# Shaping a nanobody against YigI

The binder in this tutorial, a nanobody, starts out covering a largely helical surface of the acyl-CoA thioesterase YigI, where greasy side chains mingle with polar ones. Nothing here was tested at the bench: a model predicts every structure and every effect on binding.

Target sequence: MLNDQQQQWTGHITAENQSDINMILEQLCIAFNSSPFYTHNNLKMRVVDGQIEGYVEMAAHLIGNVKFQILHGGVSATILDSMGGVVAMSELYRRSTPETFEETTKKVGKLATLDLRVDYLAPGRGKYFIAKAQVVRLGRKSCLMRMDLHNDQGIHIATGTASYVY

Starting nanobody: QVQLVESGGGLVQAGGSLRLSCAASGFSISVWRMEWYRQAPGKEREGLAGISPDGHGTRYADSVKGRFTISRDNAKNTVYLQMNSLKPEDTAVYYCNVANDILGLSIRLYWGQGTQVTVSA

The two are predicted to dock like this:
């Protein structure tokens, strides 16, 4: 008799199974985008070319320097932290197999920021901003991520590194 | 492109049987929980049955338990609903769906267009 614990899966989620990972990426984006905190910060996660990116439309409540229409530095940090987290979650799923999928879901549910460092490279001016993240190291219980924020003109606003535990 | 296509609906007499199919394309169903729903005119969509990725964990709404059986064939990328002892109140459009719980949310992004089941007295 076959059951969940005794059946060997013949397939798994990989880069070559891009349609399957795209479904997971969309679900992560929906989950993040349903949070009032991210809605309040105008942060929307979206899938672009098989990767999650953050999109932030400038709005008055995000401005720290009213005279120059500059993003508050804490908003930039919030954006980068969120991007590192969601991309780390997506990369954990990319390494999953059918046998490890439930374990990966539990890790994703526990994922938390350990530390965050942000370097502010230019004033946060623009109509909108794009956030991206990439894996520096993805370990069994923790990872190191790099995140970048650019404005609508391609200007590099901020860069960061963060560690996440899971 | 992700698609779910239901088929096998039709007109049937009360007490009869139908077998619905849900063919998936653009993704593999192998790691996903699959579900059947129905919606009668003027009513909210009702969950009927769910099946775990490996096919061994099933659950049913009380209204259909004992009469309906969900199954899957991962090699054919297809989910089935065997409906027996049909009643006029089973008349509805039947939908399949892909579901999973991520970050504490049950997200159901992809729905088929449905297949009509009509059960005459």
């Amino acid at each position: 008799m076959l059951n969940d614990q005794q059946q060997q899966w013949t397939g798994h989620i990989t880069a070559e199974n891009q349609s399957d990972i795209n479904m997971i990426l969309e679900q992560l984006c929906i989950a993040f985008n349903s949070s009032p905190f991210y809605t309040h910060n105008n942060l929307k996660m979206r899938v672009v070319d098989g990767q999650i990116e953050g999109y932030v439309e400038m709005a008055a409540h995000l401005i720290g320097n009213v005279k120059f229409q500059i993003l508050h530095g804490g908003v930039s940090a919030t954006i980068l932290d969120s991007m590192g987290g969601v991309v780390a979650m997506s990369e954990l799923y990319r390494r999953s197999t059918p046998e490890t999928f439930e374990e990966t879901t539990k890790k994703v549910g526990k994922l938390a920021t350990l530390d965050l460092r942000v370097d502010y490279l230019a004033p946060g001016r623009g109509k909108y901003f794009i956030a991206k993240a990439q894996v520096v190291r993805l370990g069994r219980k923790s990872c190191l991520m790099r995140m970048d924020l650019h404005n609508d003109q391609g200007i590099h606003i901020a860069t960061g590194t963060a560690s996440y535990v899971y | 492109q992700v698609q779910l296509v239901e088929s096998g609906g039709g007109l049937v007499q009360a007490g009869g049987s139908l077998r619905l199919s849900c063919a998936a394309s653009g993704f593999s169903i192998s790691v996903w929980r699959m579900e059947w729903y129905r919606q009668a005119p003027g009513k909210e969509r009702e969950g009927l049955a769910g099946i775990s990725p490996d096919g061994h964990g099933t659950r049913y709404a009380d209204s259909v338990k004992g009469r309906f059986t969900i199954s899957r064939d991962n090699a054919k990328n297809t989910v089935y609903l065997q409906m027996n002892s049909l009643k006029p109140e089973d008349t509805a459009v039947y939908y399949c769906n892909v579901a999973n719980d991520i970050l504490g949310l049950s997200i159901r992004l992809y729905w088929g267009q449905g297949t009509q089941v009509t059960v005459s007295a």

Numbering runs sequentially along each chain, not by an antibody scheme. The binder's CDR1 loop lies near target D20 and M23, while CDR3 spans target Q27 to F32. Mutations are always in the binder, and each variant is built on and compared with the reference, the best design so far.

## Variant 1

Q: In CDR3, I102 rests against target Q27 and L28. Does I102→L make the predicted association less stable?

A: No, it is predicted to become more stable, and this variant becomes the reference. The binder repositions, and leucine keeps those contacts while reaching target Y93. Branching farther from the backbone probably suits this spot.

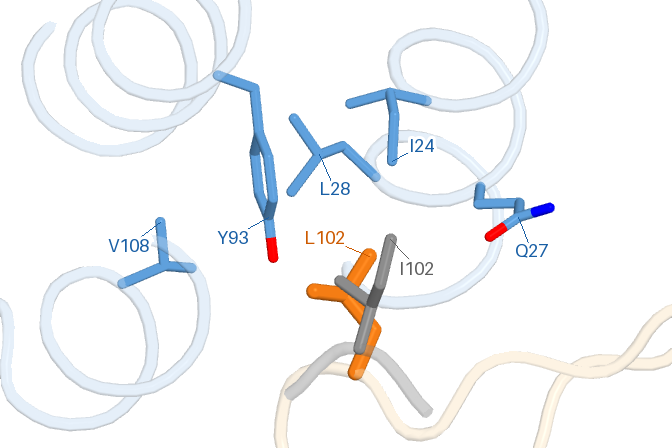
I102→L near target Q27, L28 and Y93, with the old side chain gray, the new one orange and target residues blue. These views use one predicted model apiece and draw its polar contacts as dashes; the description keeps to bonds found in a majority of the models.

## Variant 2

Q: I107 in CDR3 covers target Q27, I30 and A31. What would you expect I107→D to do to binding, if anything?

A: Probably weaken it greatly, so the reference stays. The model finds no convincing placement for the binder. Aspartate would likely give up water here without gaining a countercharge.

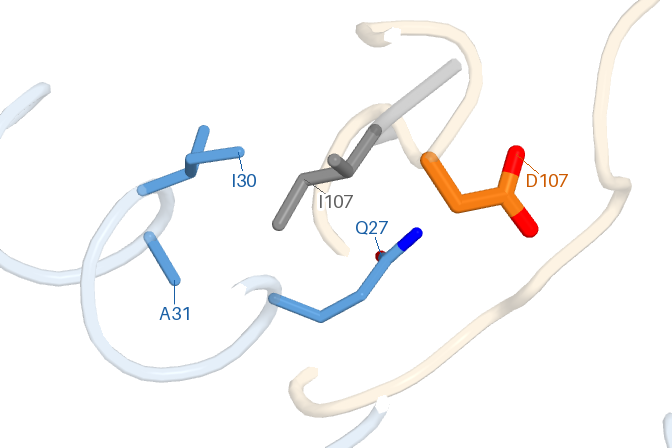
I107→D beside target Q27, I30 and A31.

## Variant 3

Q: F27 in CDR1 leans on target M23. Does F27→W bring stronger predicted binding than the reference?

A: No, predicted binding weakens sharply, and the mutation is dropped. No reliable complex emerges, perhaps because the double ring is too bulky.

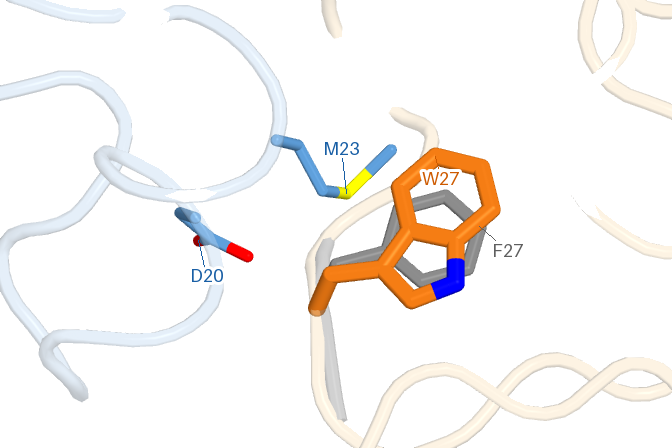
F27→W overlaid on the reference pose, near target D20 and M23.

## Variant 4

Q: G26 in CDR1 grazes target S19, and I107 covers target Q27, I30 and A31. Does G26→Q/I107→F destabilize the modelled complex?

A: No, the modelled complex gains stability, and both mutations carry forward. Q26 only brushes target I13, E16 and S19. F107 lies against target Q27 and I30, and binder L103 gains target V108. A broad ring plausibly suits this patch, but the pairing leaves the credit unassigned.

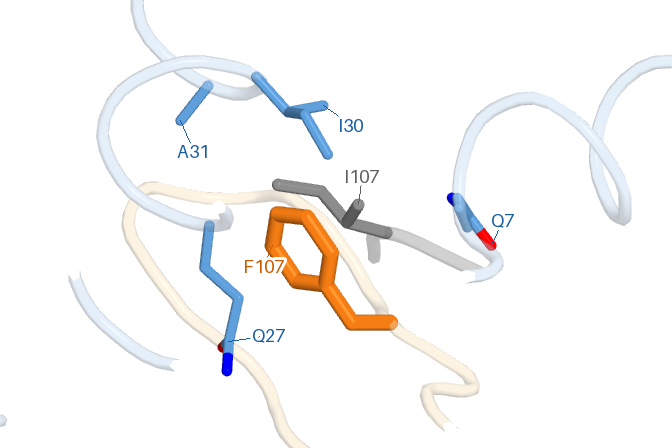
I107→F among target Q7, Q27, I30 and A31.

## Variant 5

Q: In CDR3, S106 has no lasting target contact, while Y110 touches target W9 and M23. How would you expect S106→K/Y110→N to affect binding?

A: It probably weakens binding severely, leaving the reference in place. The binder moves, and neither new residue holds onto the target. Losing the ring's nonpolar surface is a plausible cause, though lysine may contribute.

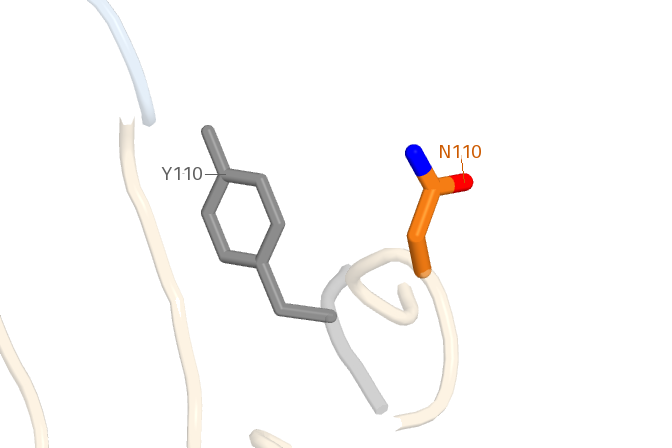
Y110→N with the old binder overlaid on the new pose and no target residue close enough to draw.

## Variant 6

Q: Binder F27 still sits against target M23. Does F27→T yield stronger predicted binding?

A: No; predicted binding roughly matches the reference, which is kept. Threonine trades that contact for a hydrogen bond to target D20, suggesting that a ring is optional here.

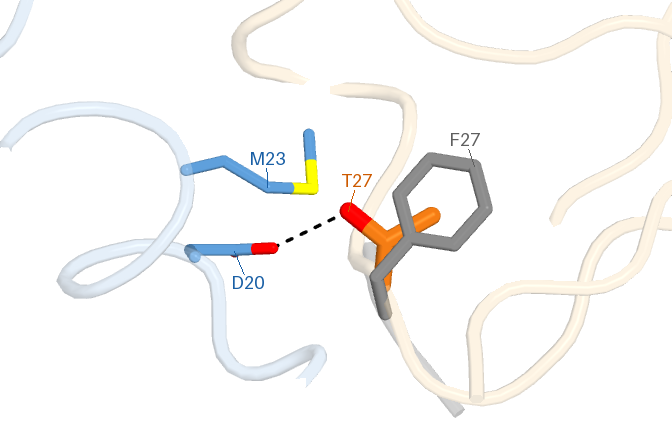
F27→T near target D20 and M23, with the old binder overlaid on the new pose.

## Variant 7

Q: In CDR3, L105 meets target A31, and F107 meets target Q27 and I30. Does L105→Q/F107→Y make the predicted association less stable?

A: Yes, the prediction is far less stable, and neither mutation is kept. Y107 covers target Q27, I30 and A31, but Q105 disengages. In the altered pose, binder L102 loses target Y93 and binder L103 loses target A31. Added polarity at either position may disturb this greasy cluster.

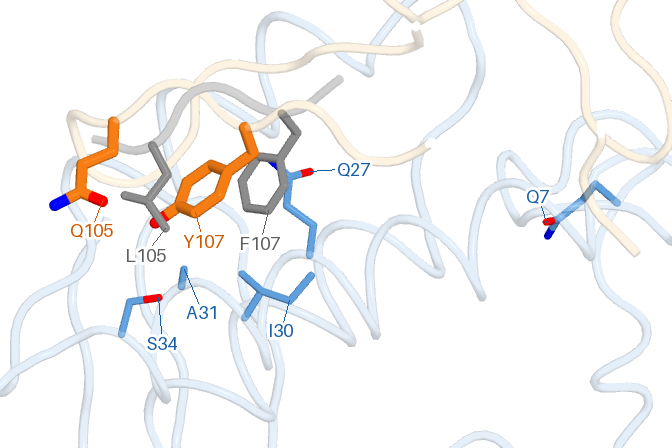
L105→Q/F107→Y near target Q27, I30, A31 and S34.

## Variant 8

Q: With binder F107 lying over target Q27 and I30, what do you expect from F107→T?

A: Probably much weaker binding, so phenylalanine stays. The binder settles differently, and threonine hydrogen-bonds to target Q27 but misses I30. That bond apparently cannot replace broad nonpolar coverage.

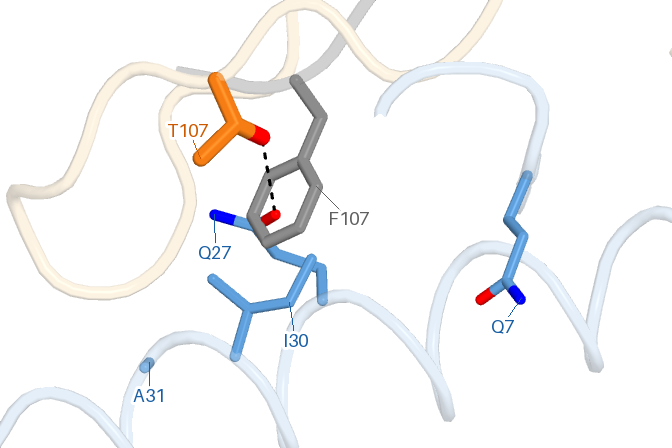
F107→T beside target Q27, I30 and A31.

## Variant 9

Q: Binder L105 touches target A31, and binder Y110 touches target W9 and M23. Does L105→I/Y110→F bring stronger predicted binding?

A: Yes, much stronger binding is predicted, making this the new reference. In a changed pose, I105 contacts target Q7 and A31, while F110 nestles against target I13, Q18 and M23. Binder S106 gains a backbone hydrogen bond with target Q7, although binder D54 approaches the like-charged target E102. Closer engagement of the target's N-terminal segment may explain the gain, but neither mutation is tested alone.

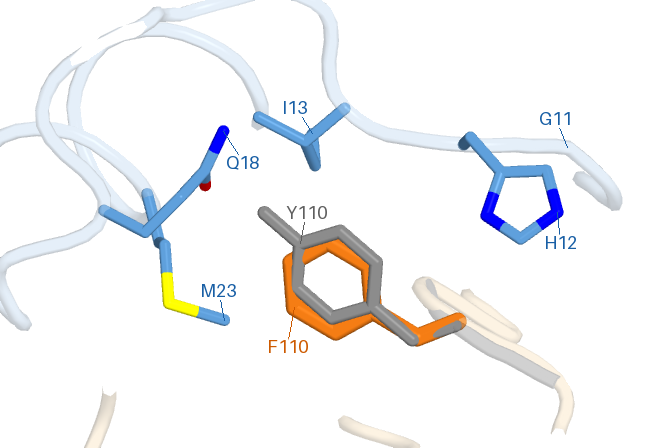
Y110→F near target I13, Q18 and M23, with the old binder overlaid on the new pose.

## Variant 10

Q: Binder F107 now touches target W9, Q27 and I30. Does reverting it with F107→I destabilize the modelled complex?

A: Yes, modelled stability falls steeply, and the reference stands. Isoleucine covers target Q27, I30 and A31 but not W9. The binder also moves, separating its V31 and W32 from target D20. The ring seems to bridge the helix and the N-terminal segment.

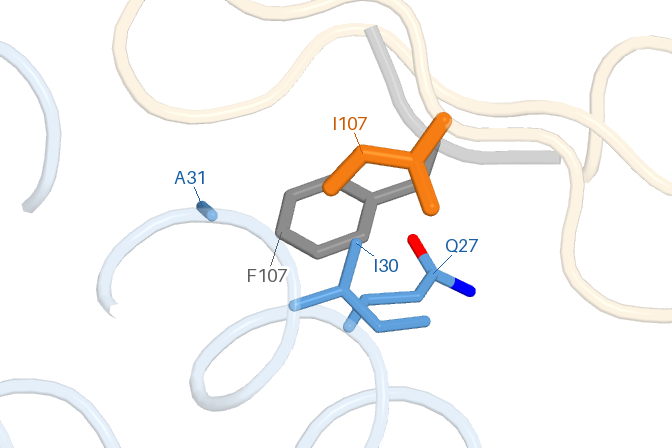
F107→I near target Q27, I30 and A31, with the old binder overlaid on the new pose.

## Variant 11

Q: V31 in CDR1 fits against target D20, P98 and F101. What would you expect V31→I to do to binding?

A: Probably weaken it substantially, so valine remains. Isoleucine keeps the same partners, but binder W32 loses target F101 and binder S106 loses its backbone bond to target W9. Crowding is possible, though the local contacts do not explain so large a drop.

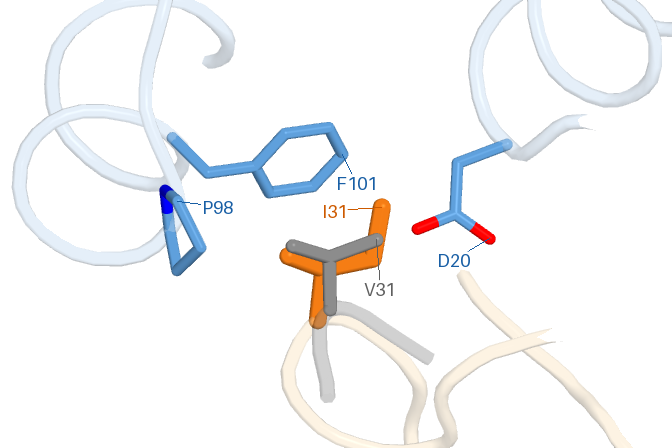
V31→I against target D20, P98 and F101.

## Variant 12

Q: In CDR3, N100 hydrogen-bonds to target Q27, while L109 touches target I13 and Q27 and pairs backbones with I13. Does N100→D/L109→F strengthen predicted binding?

A: No, predicted binding is far weaker, and both mutations are discarded. The model cannot place the binder with confidence. Either the new charge or the larger side chain could be responsible.

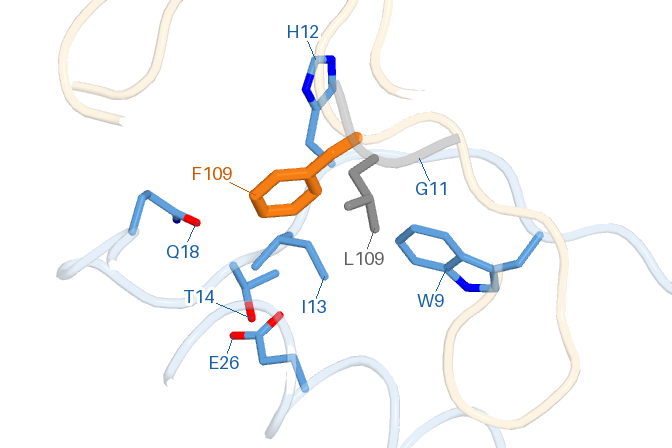
L109→F overlaid on the reference pose, near target W9, I13 and Q18.

## Variant 13

Q: Binder L109 bridges target I13 and Q27. Does L109→I make the predicted association less stable?

A: Yes, predicted stability declines, so leucine stays. Isoleucine still touches target I13 but loses both the backbone bond to it and the contact with target Q27. Branching next to the backbone may hinder that pairing.

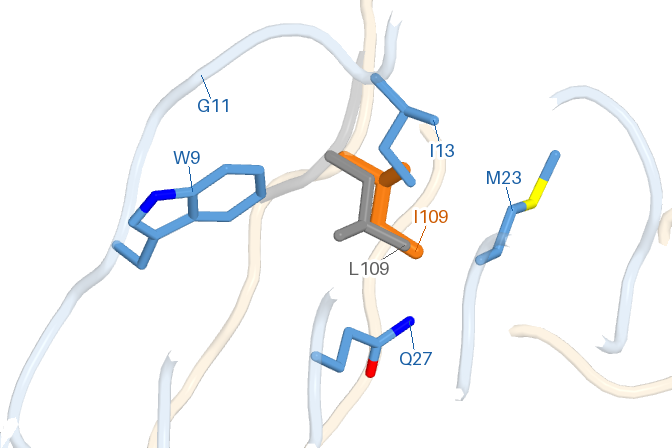
L109→I near target I13, M23 and Q27.

## Variant 14

Q: Binder L102 contacts target Q27, L28 and Y93, and binder F107 contacts target W9, Q27 and I30. What effect on binding do you expect from L102→I/F107→T?

A: Probably a large loss, leaving the reference unchanged. As the binder moves, I102 retains only target Q27. T107 hydrogen-bonds to target Q27 and touches I30 but misses W9. Both positions likely lose useful reach, consistent with variants 1 and 8.

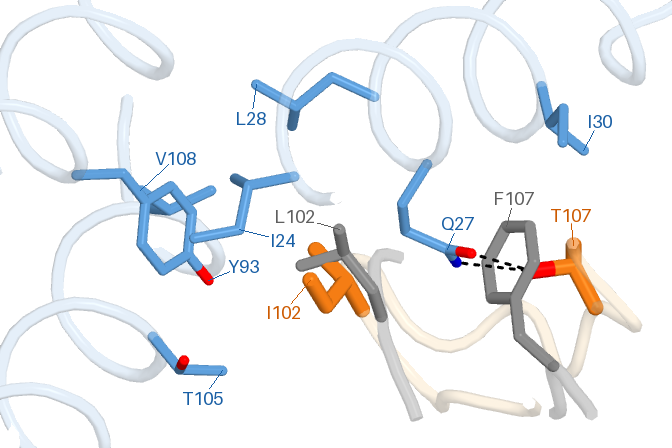
L102→I/F107→T near target Q27, L28, I30 and Y93.

## Variant 15

Q: In CDR1, F27 now only skims target Q18, and S30 skims target P98. Does F27→Y/S30→A bring stronger predicted binding?

A: No, predicted binding drops heavily, and neither mutation is adopted. Y27 hydrogen-bonds to target D20 and touches M23, while A30 makes no stable contact. The binder shifts, parting its V31 from target D20 and breaking the backbone bond between its S106 and target W9. The local gains may come at the wider interface's expense, though either mutation could be the cause.

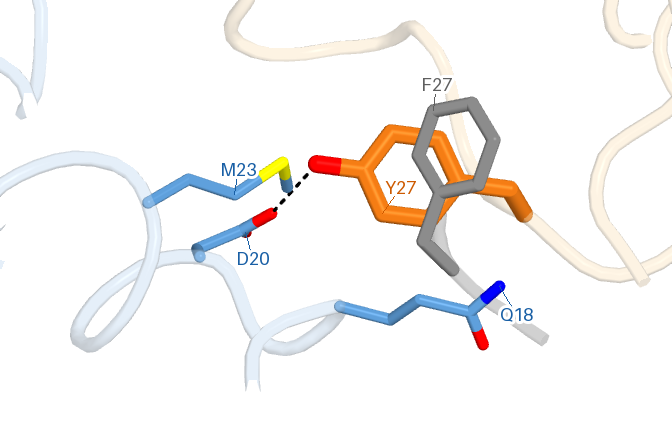
F27→Y near target Q18, D20 and M23.

## Variant 16

Q: Binder L102 sits among target Q27, L28 and Y93. Does L102→W destabilize the modelled complex?

A: Yes, it is predicted to be far less stable, so leucine is retained. No trustworthy binding arrangement appears, suggesting that tryptophan overfills this site.

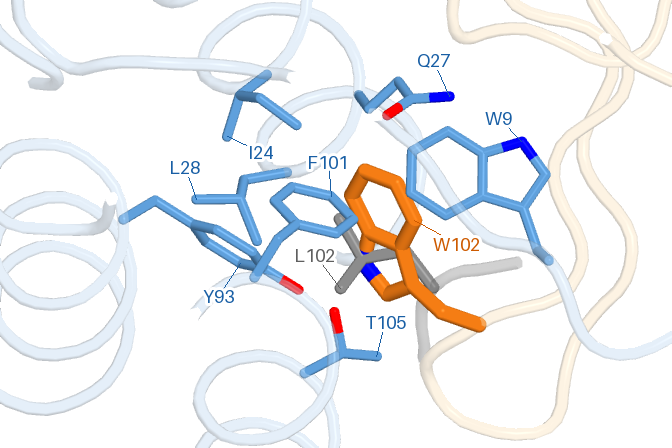
L102→W among target I24, Q27, L28 and Y93.

## What this target wants

The best design is variant 9, which carries G26→Q/I102→L/L105→I/F107→ no further change, or in full relative to the start, G26→Q/I102→L/L105→I/I107→F/Y110→F. It is predicted to bind far better than the starting nanobody, with a confidently modelled interface.

Final nanobody: QVQLVESGGGLVQAGGSLRLSCAASQFSISVWRMEWYRQAPGKEREGLAGISPDGHGTRYADSVKGRFTISRDNAKNTVYLQMNSLKPEDTAVYYCNVANDLLGISFRLFWGQGTQVTVSA

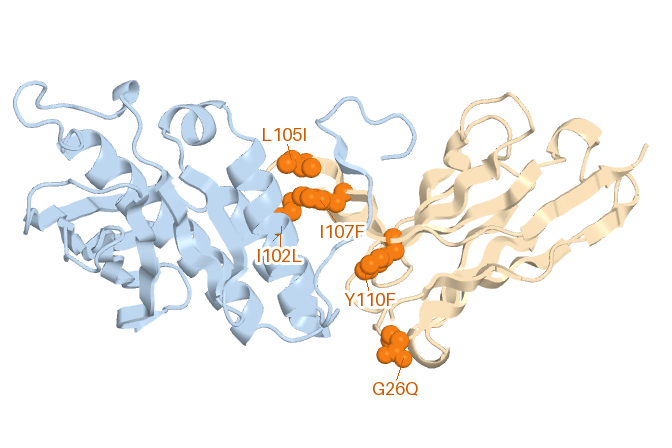
The final complex, with the target pale blue, the binder pale orange and side chains that differ from the start as orange spheres.

The predictions favor a nonpolar CDR3 with well-fitted shapes: leucine at 102 reaching target Y93, phenylalanine at 107 spanning target W9, Q27 and I30, and leucine at 109 against target I13. They also favor I105 and F110 as a pair. Binder L103, never varied, contacts target A31, F32, M89 and V108. Backbone hydrogen bonds from binder residues 106, 108 and 109 tie the loop to the target's N-terminal segment.

In CDR1, the predictions favor valine at 31 beside target P98 and F101, while the unvaried W32 covers target D20, M23 and I24. Position 27 tolerates threonine in the setting tested.

The predictions argue against charged or small polar side chains at 107, tryptophan at 27 or 102, and isoleucine at 31 or 109. Even swapping leucine for isoleucine matters here, and a new hydrogen bond does not guarantee better predicted binding.